How do you cover a protein surface that is oily in the middle and charged around the edges? That is the problem posed by this helical site on DhaS, the dihydroxyacetone kinase transcriptional activator from Bacillota. Its aromatic and aliphatic side chains lie close to acids, lysines and arginines, which are costly to pull out of water unless they get a polar partner in return.

The target sequence is: MSLLTKKELAASLKKMMQKTPFDKITVKDLVKECGVNRQTFYYHFQDIYELLGWIYKTEALGAIADYKSYETWQQGFLKIFQYVGNNKEFCTNTIRSLGRDHLEEFLYSVTFNLLINVVEEVAVDKEVSQEDKNFIAGFYSYAFIGLLLDWLKKGAKENPEQVIDRLSKLIEGDMNRAISKYA

The starting design, a 64-residue minibinder, is: QSSLTRRLFRRFFRAFLAFLDAIWRSIVEDDEDANREYEEAREAFLEAARAFLRALREEDEDDQ

Every structure and every effect on binding described here is computed rather than measured.

The binder meets the site with two helices. Helix 1 runs from the target's aromatic patch of Phe135, Phe139 and Tyr142, past Gly146 and Leu149, to Ile95 and Arg96. Helix 2 comes back alongside it, from the target's Asp150 toward Lys181. Each mutant makes a single change to the best design so far.

With F52Y, is binding to the target tightened or loosened? Loosened, the prediction says. In binder helix 2, Phe52 rests against the target's Phe135 and Phe139. Tyrosine keeps only Phe139, and the binder's Thr5 also loses touch with Phe135. The added hydroxyl is probably a poor match for these nonpolar rings, so phenylalanine stays.

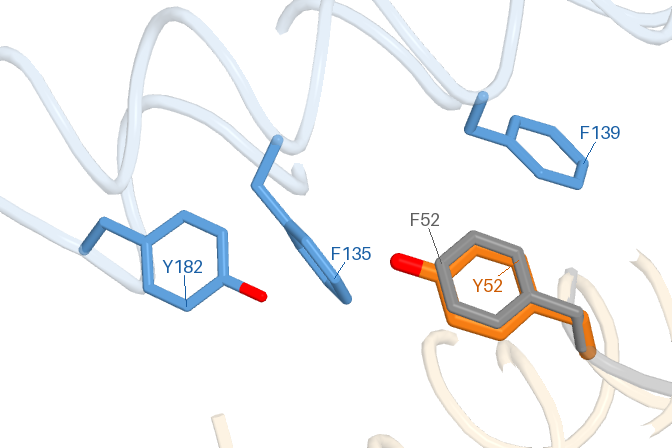
F52Y, with the old side chain in gray, the new one in orange, and target residues Phe135, Phe139 and Tyr182 in blue. In every panel, a dashed line is a polar contact in that particular model; the text goes by what most predictions agree on, which may be fewer bonds.

Does I23V leave the binder holding the target better or worse than the best design so far? Worse, as modelled. Ile23, in helix 1, reaches the target's Leu149 and Lys153, while valine, a carbon shorter, reaches only Leu149. Nearby contacts are both gained and lost, and the binder's Trp24 gives up its hydrogen bond to the target backbone. Isoleucine's extra reach may help seat this stretch of helix.

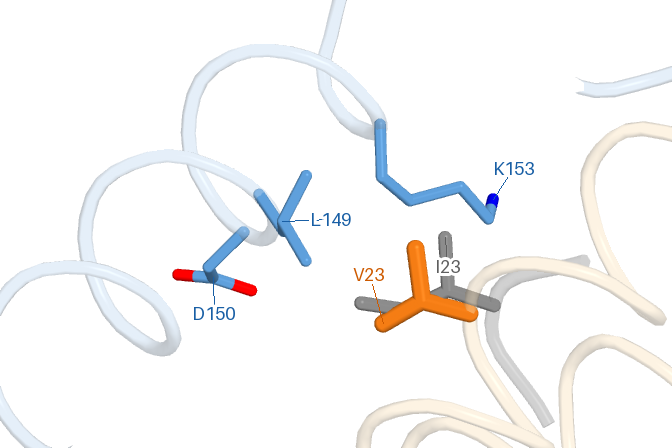
I23V beside the target's Leu149, Asp150 and Lys153.

Does I27D affect how the binder binds? It seems to: predicted binding weakens sharply. Ile27 of helix 1 lies against the target's Ile95, Arg96 and Lys153. An acid might look attractive near those positive charges, but arginine and lysine also have long hydrocarbon stems, which may prefer a nonpolar neighbour. The aspartate cannot be placed reliably, so that explanation is tentative.

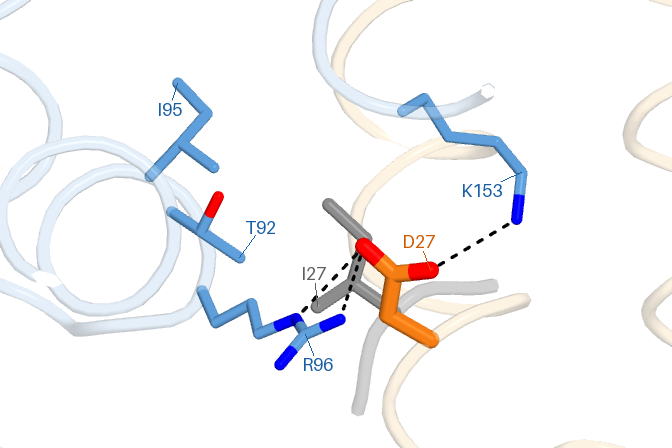
I27D among the target's Thr92, Ile95, Arg96 and Lys153.

In which direction does W24Y push binding? Upward, and by a large predicted margin. In helix 1, Trp24 touches the target's Ile95, Arg96 and Arg100 and hydrogen-bonds to the Ile95 backbone. Tyrosine gives up that bond and Arg96, but adds contact with Leu149 and a hydrogen bond to Glu104. Elsewhere, binder Leu20 meets target Leu149, and binder Glu59 forms a salt bridge with target Lys181. The smaller ring plausibly settles in better while offering its hydroxyl to a carboxylate. This mutant becomes the best design so far.

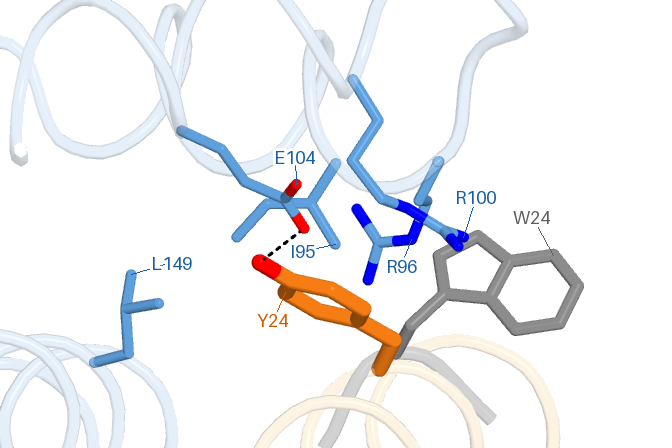
W24Y with the target's Ile95, Arg96, Arg100, Glu104 and Leu149.

Does I23M tighten the binder's grip or loosen it? It loosens it greatly, by the look of the model. Methionine meets the same target residues that Ile23 now does: Leu149, Asp150 and Lys153. Around it, though, the binder's Leu20 and Tyr24 both lose Leu149, and its Tyr38 no longer presses against Asp150. With valine also faring worse, the position appears to need isoleucine's particular size and shape.

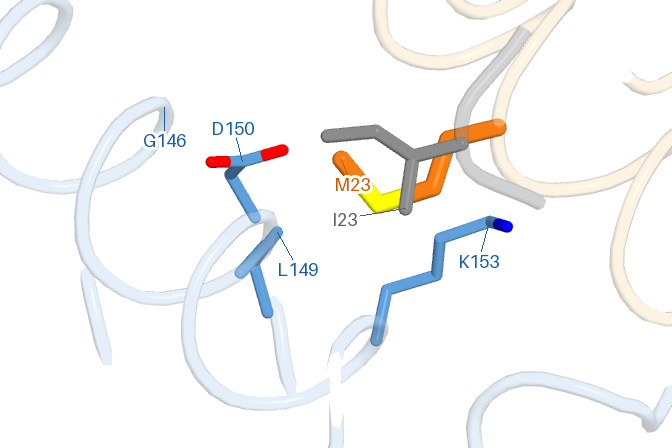
I23M beside the target's Gly146, Leu149, Asp150 and Lys153.

Is binding better or worse with A49V? Neither; computed binding looks about equal. Ala49 in helix 2 sits against the target's Phe139, whereas valine only grazes Phe139 and Ala143. The extra bulk apparently buys no closer fit, and alanine is kept.

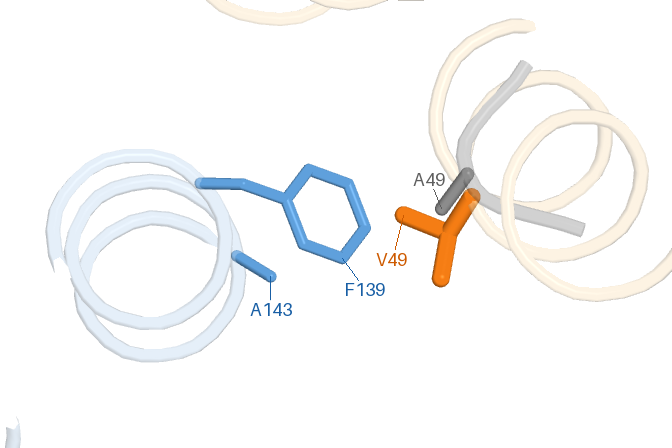
A49V next to the target's Phe139 and Ala143.

Does F52Y affect binding in the design that carries Tyr24? It seems to: modelled binding weakens. Once again the tyrosine keeps the target's Phe139 and loses Phe135, and a new contact between binder Leu53 and target Leu170 does not make up for it. The same result in two backgrounds strengthens the case for a plain phenyl ring here.

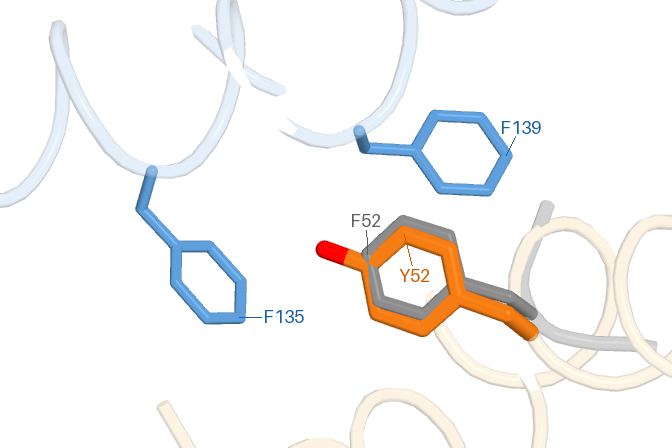
F52Y with the target's Phe135 and Phe139.

Which way does F19Y move binding? Steeply downward, in the prediction. Phe19 of helix 1 covers the target's Gly146 and Asp150. Tyrosine keeps both and even hydrogen-bonds to Asp150, but the binder's Thr5, Phe16 and Leu20 lose the target's Phe135, Gly146 and Leu149, respectively. Making room for the hydroxyl may shift the helix, costing more than the new bond returns.

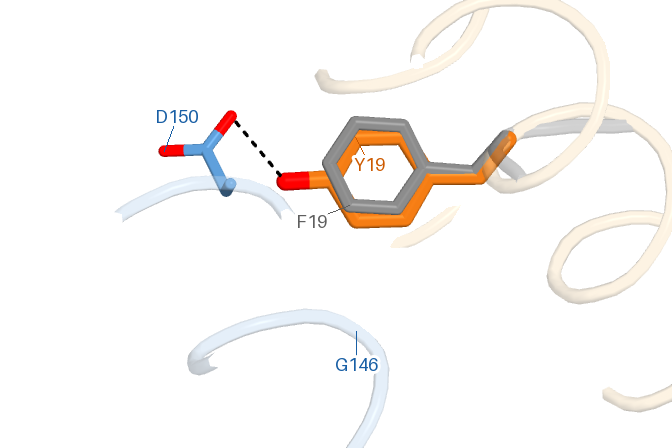
F19Y beside the target's Gly146 and Asp150.

With E61D, is binding tightened or loosened? Seemingly neither, as computed. Glu61, near the end of helix 2, only brushes the target's Arg177, and the shorter aspartate has no lasting contact. Binder Arg57 ends up near the like-charged Arg177 at no evident cost. Glutamate stays.

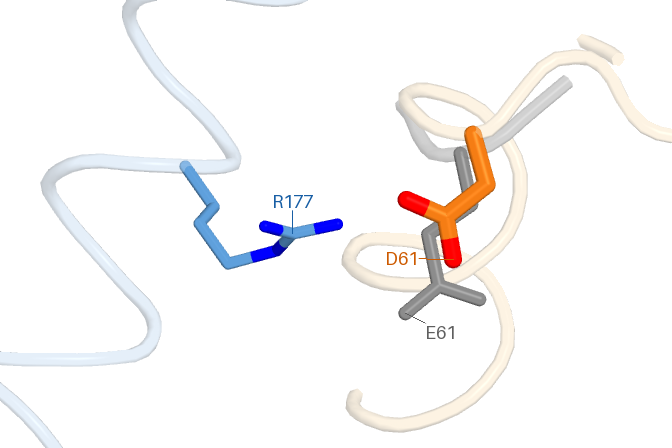
E61D with the target's Arg177.

Does D60E leave binding better or worse than in the best design so far? Neither; the predictions are about level. Asp60 in helix 2 forms a salt bridge with the target's Arg177. Glutamate loses that bridge but lies along both Arg177 and Lys181, perhaps an even trade. The mutation is not kept.

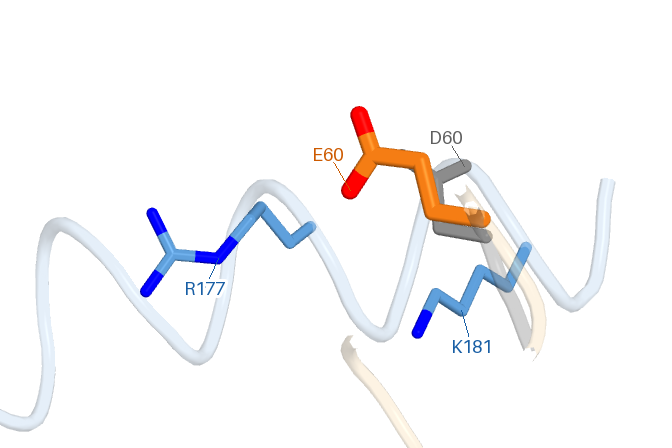
D60E near the target's Arg177 and Lys181.

Does T5W make a difference to binding? It appears to: binding is predicted to weaken. Thr5, early in helix 1, tucks against the target's Phe135, while tryptophan makes only glancing contact with it. An aromatic neighbour does not guarantee ring stacking, and the indole may simply be too large to sit well here.

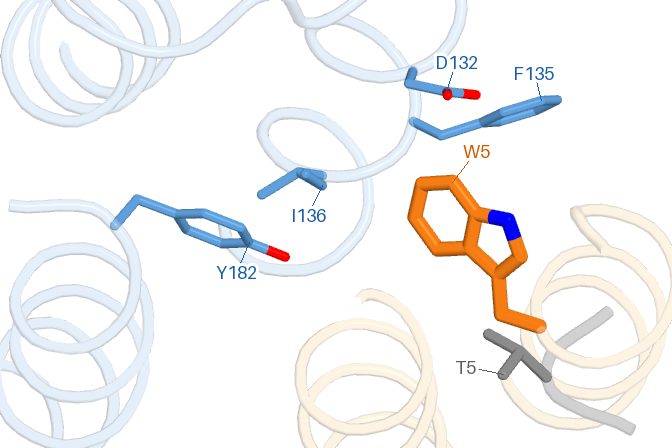
T5W among the target's Asp132, Phe135, Ile136 and Tyr182.

In which direction does F9H push binding? Nowhere; in the model it stays about where it is. Phe9 of helix 1 touches the target's Phe135, Phe139 and Tyr142, and histidine loses Tyr142. The binder's Thr5 and Phe16 also shed contacts, while its Leu53 gains target Leu170. These changes do not readily explain the level result, and Phe9 is retained.

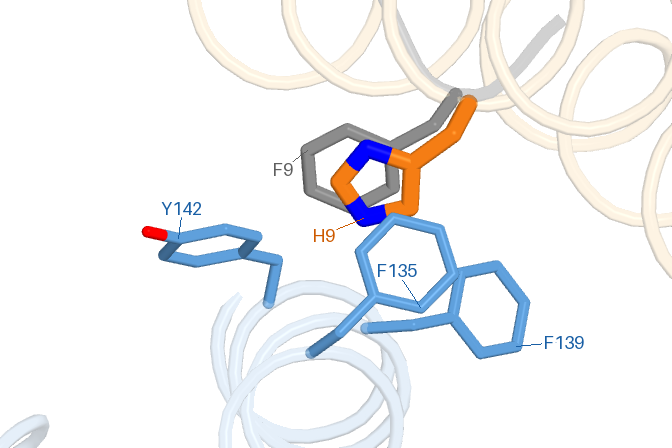
F9H with the target's Phe135, Phe139 and Tyr142.

With F16Y, does binding tighten or loosen? It tightens, going by the prediction. Phe16, midway along helix 1, contacts the target's Tyr142, Ile145 and Gly146. Tyrosine keeps Tyr142 and Ile145 and shows no new hydrogen bond to the target, so the contacts leave the gain unexplained. F16Y joins W24Y in the best design so far.

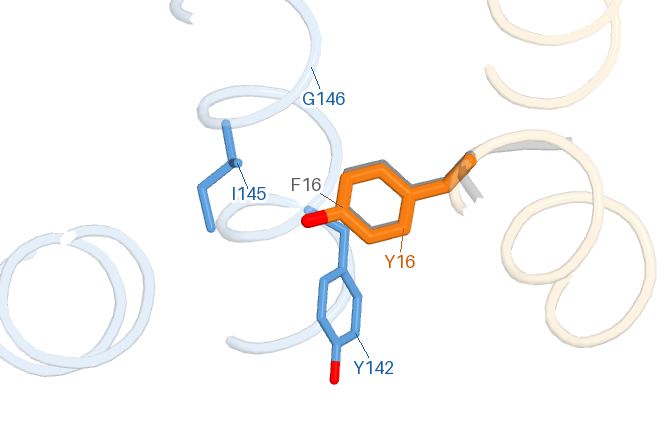
F16Y beside the target's Tyr142, Ile145 and Gly146.

Does the V28M mutant bind better or worse? Neither; expected binding is about equal. Valine and methionine both lean on the target's Arg96 from the far end of helix 1. The longer chain finds no additional partner, and valine stays.

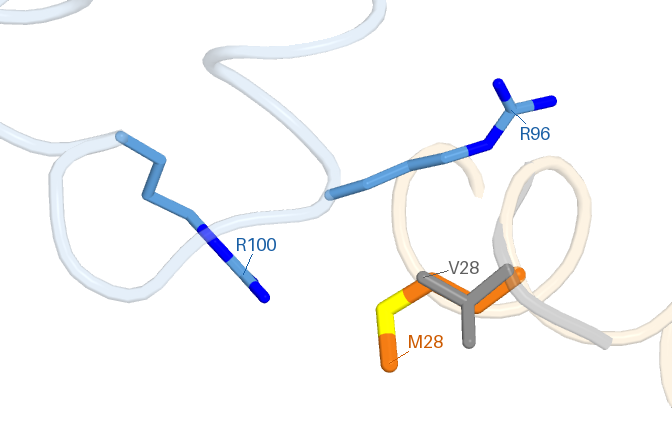
V28M near the target's Arg96 and Arg100.

Does I27M affect binding? It doesn't appear to, in the computed comparison. Methionine keeps isoleucine's contacts with the target's Ile95 and Lys153, adds Thr92, and swaps packing against Arg96 for a backbone hydrogen bond. Set beside the aspartate result, this suggests that nonpolar bulk matters more here than exact shape. Ile27 remains.

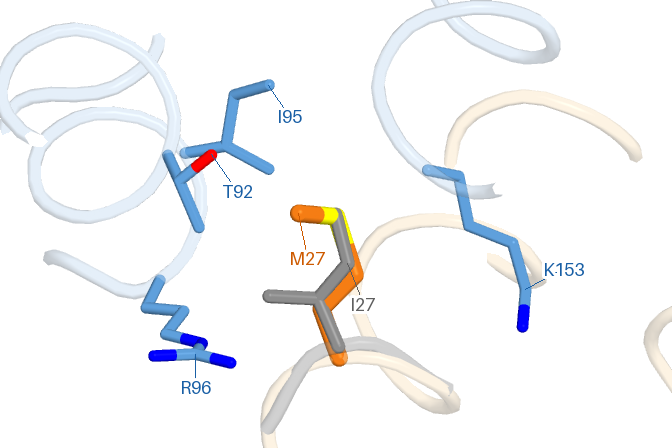
I27M among the target's Thr92, Ile95, Arg96 and Lys153.

Which way does E39R push binding? Nowhere; the prediction holds roughly steady. Neither glutamate nor arginine makes sustained contact with the target from this helix 2 position, which is probably why even a charge reversal goes unnoticed. The mutation is left out.

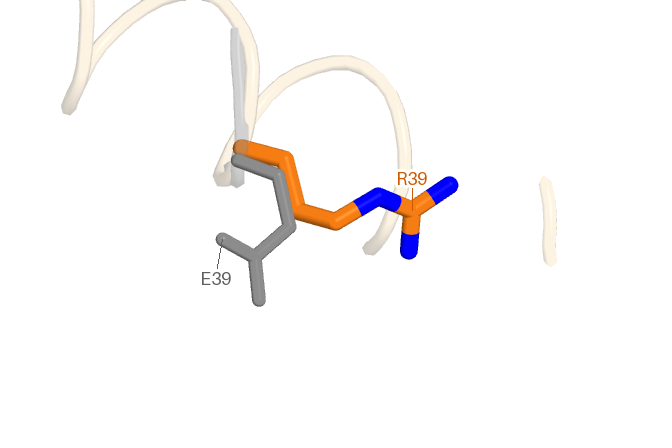
E39R, with no target residue close enough to be drawn.

Is binding tightened or loosened by E59D? Neither, by the look of the model. Glu59 of helix 2 now just rests against the target's Lys181, and aspartate fails to hold that contact. It seems to contribute little, and the design keeps glutamate.

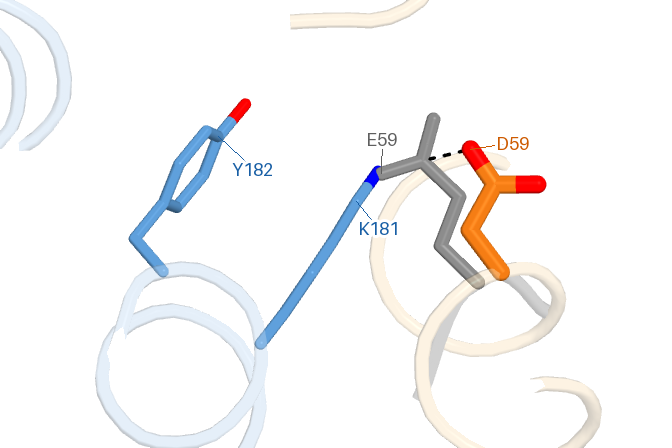
E59D with the target's Lys181 and Tyr182.

Does R57K leave binding better or worse than in the best design so far? Neither; predicted binding is much the same. From helix 2, either side chain forms a salt bridge with the target's Asp174 and touches Arg177. Lysine avoids arginine's close approach to the positive charge of Arg177, but with no clear benefit, so Arg57 stays.

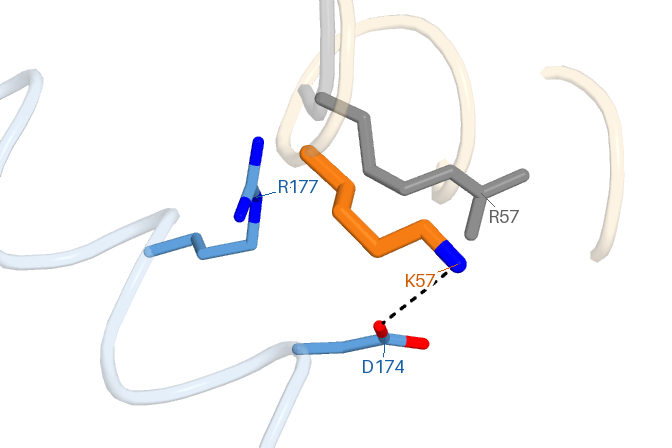
R57K beside the target's Asp174 and Arg177.

The best design overall carries F16Y and W24Y. It is predicted to bind far better than the starting design, and its interface is modelled with confidence.

Its sequence is: QSSLTRRLFRRFFRAYLAFLDAIYRSIVEDDEDANREYEEAREAFLEAARAFLRALREEDEDDQ

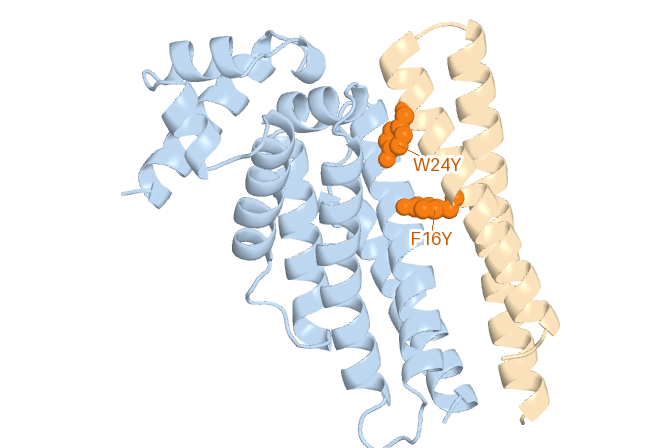
The whole final complex, with the target in pale blue, the binder in pale orange, and the side chains changed by F16Y and W24Y as orange spheres.

So what does DhaS want from a binder? The predictions favor a long hydrophobic face with hydroxyls at selected positions. Tyrosine suits binder position 24, where it reaches the target's Leu149 and hydrogen-bonds to Glu104, and position 16, for less obvious reasons. Phenylalanine is preferred to tyrosine at position 19, over the target's Gly146, and at position 52, against Phe135 and Phe139. Position 23 does best with isoleucine, while position 27 accepts isoleucine or methionine.

The binder's Phe9, Phe12, Phe13 and Phe45 fill out the modelled core, and its Tyr38 and Arg42 pair with the target's Asp150. Of these, only position 9 is tested, and it tolerates histidine. Conservative swaps among the charged residues at the end of helix 2 make little predicted difference.

The changes to avoid, on these predictions, are aspartate at position 27, a shorter or longer chain at 23, tryptophan at 5, and hydroxyls at 19 or 52. A new hydrogen bond is best judged together with the packing around it: at position 24 it comes with added contacts and a large predicted gain, and at position 19 with lost contacts and a large predicted drop.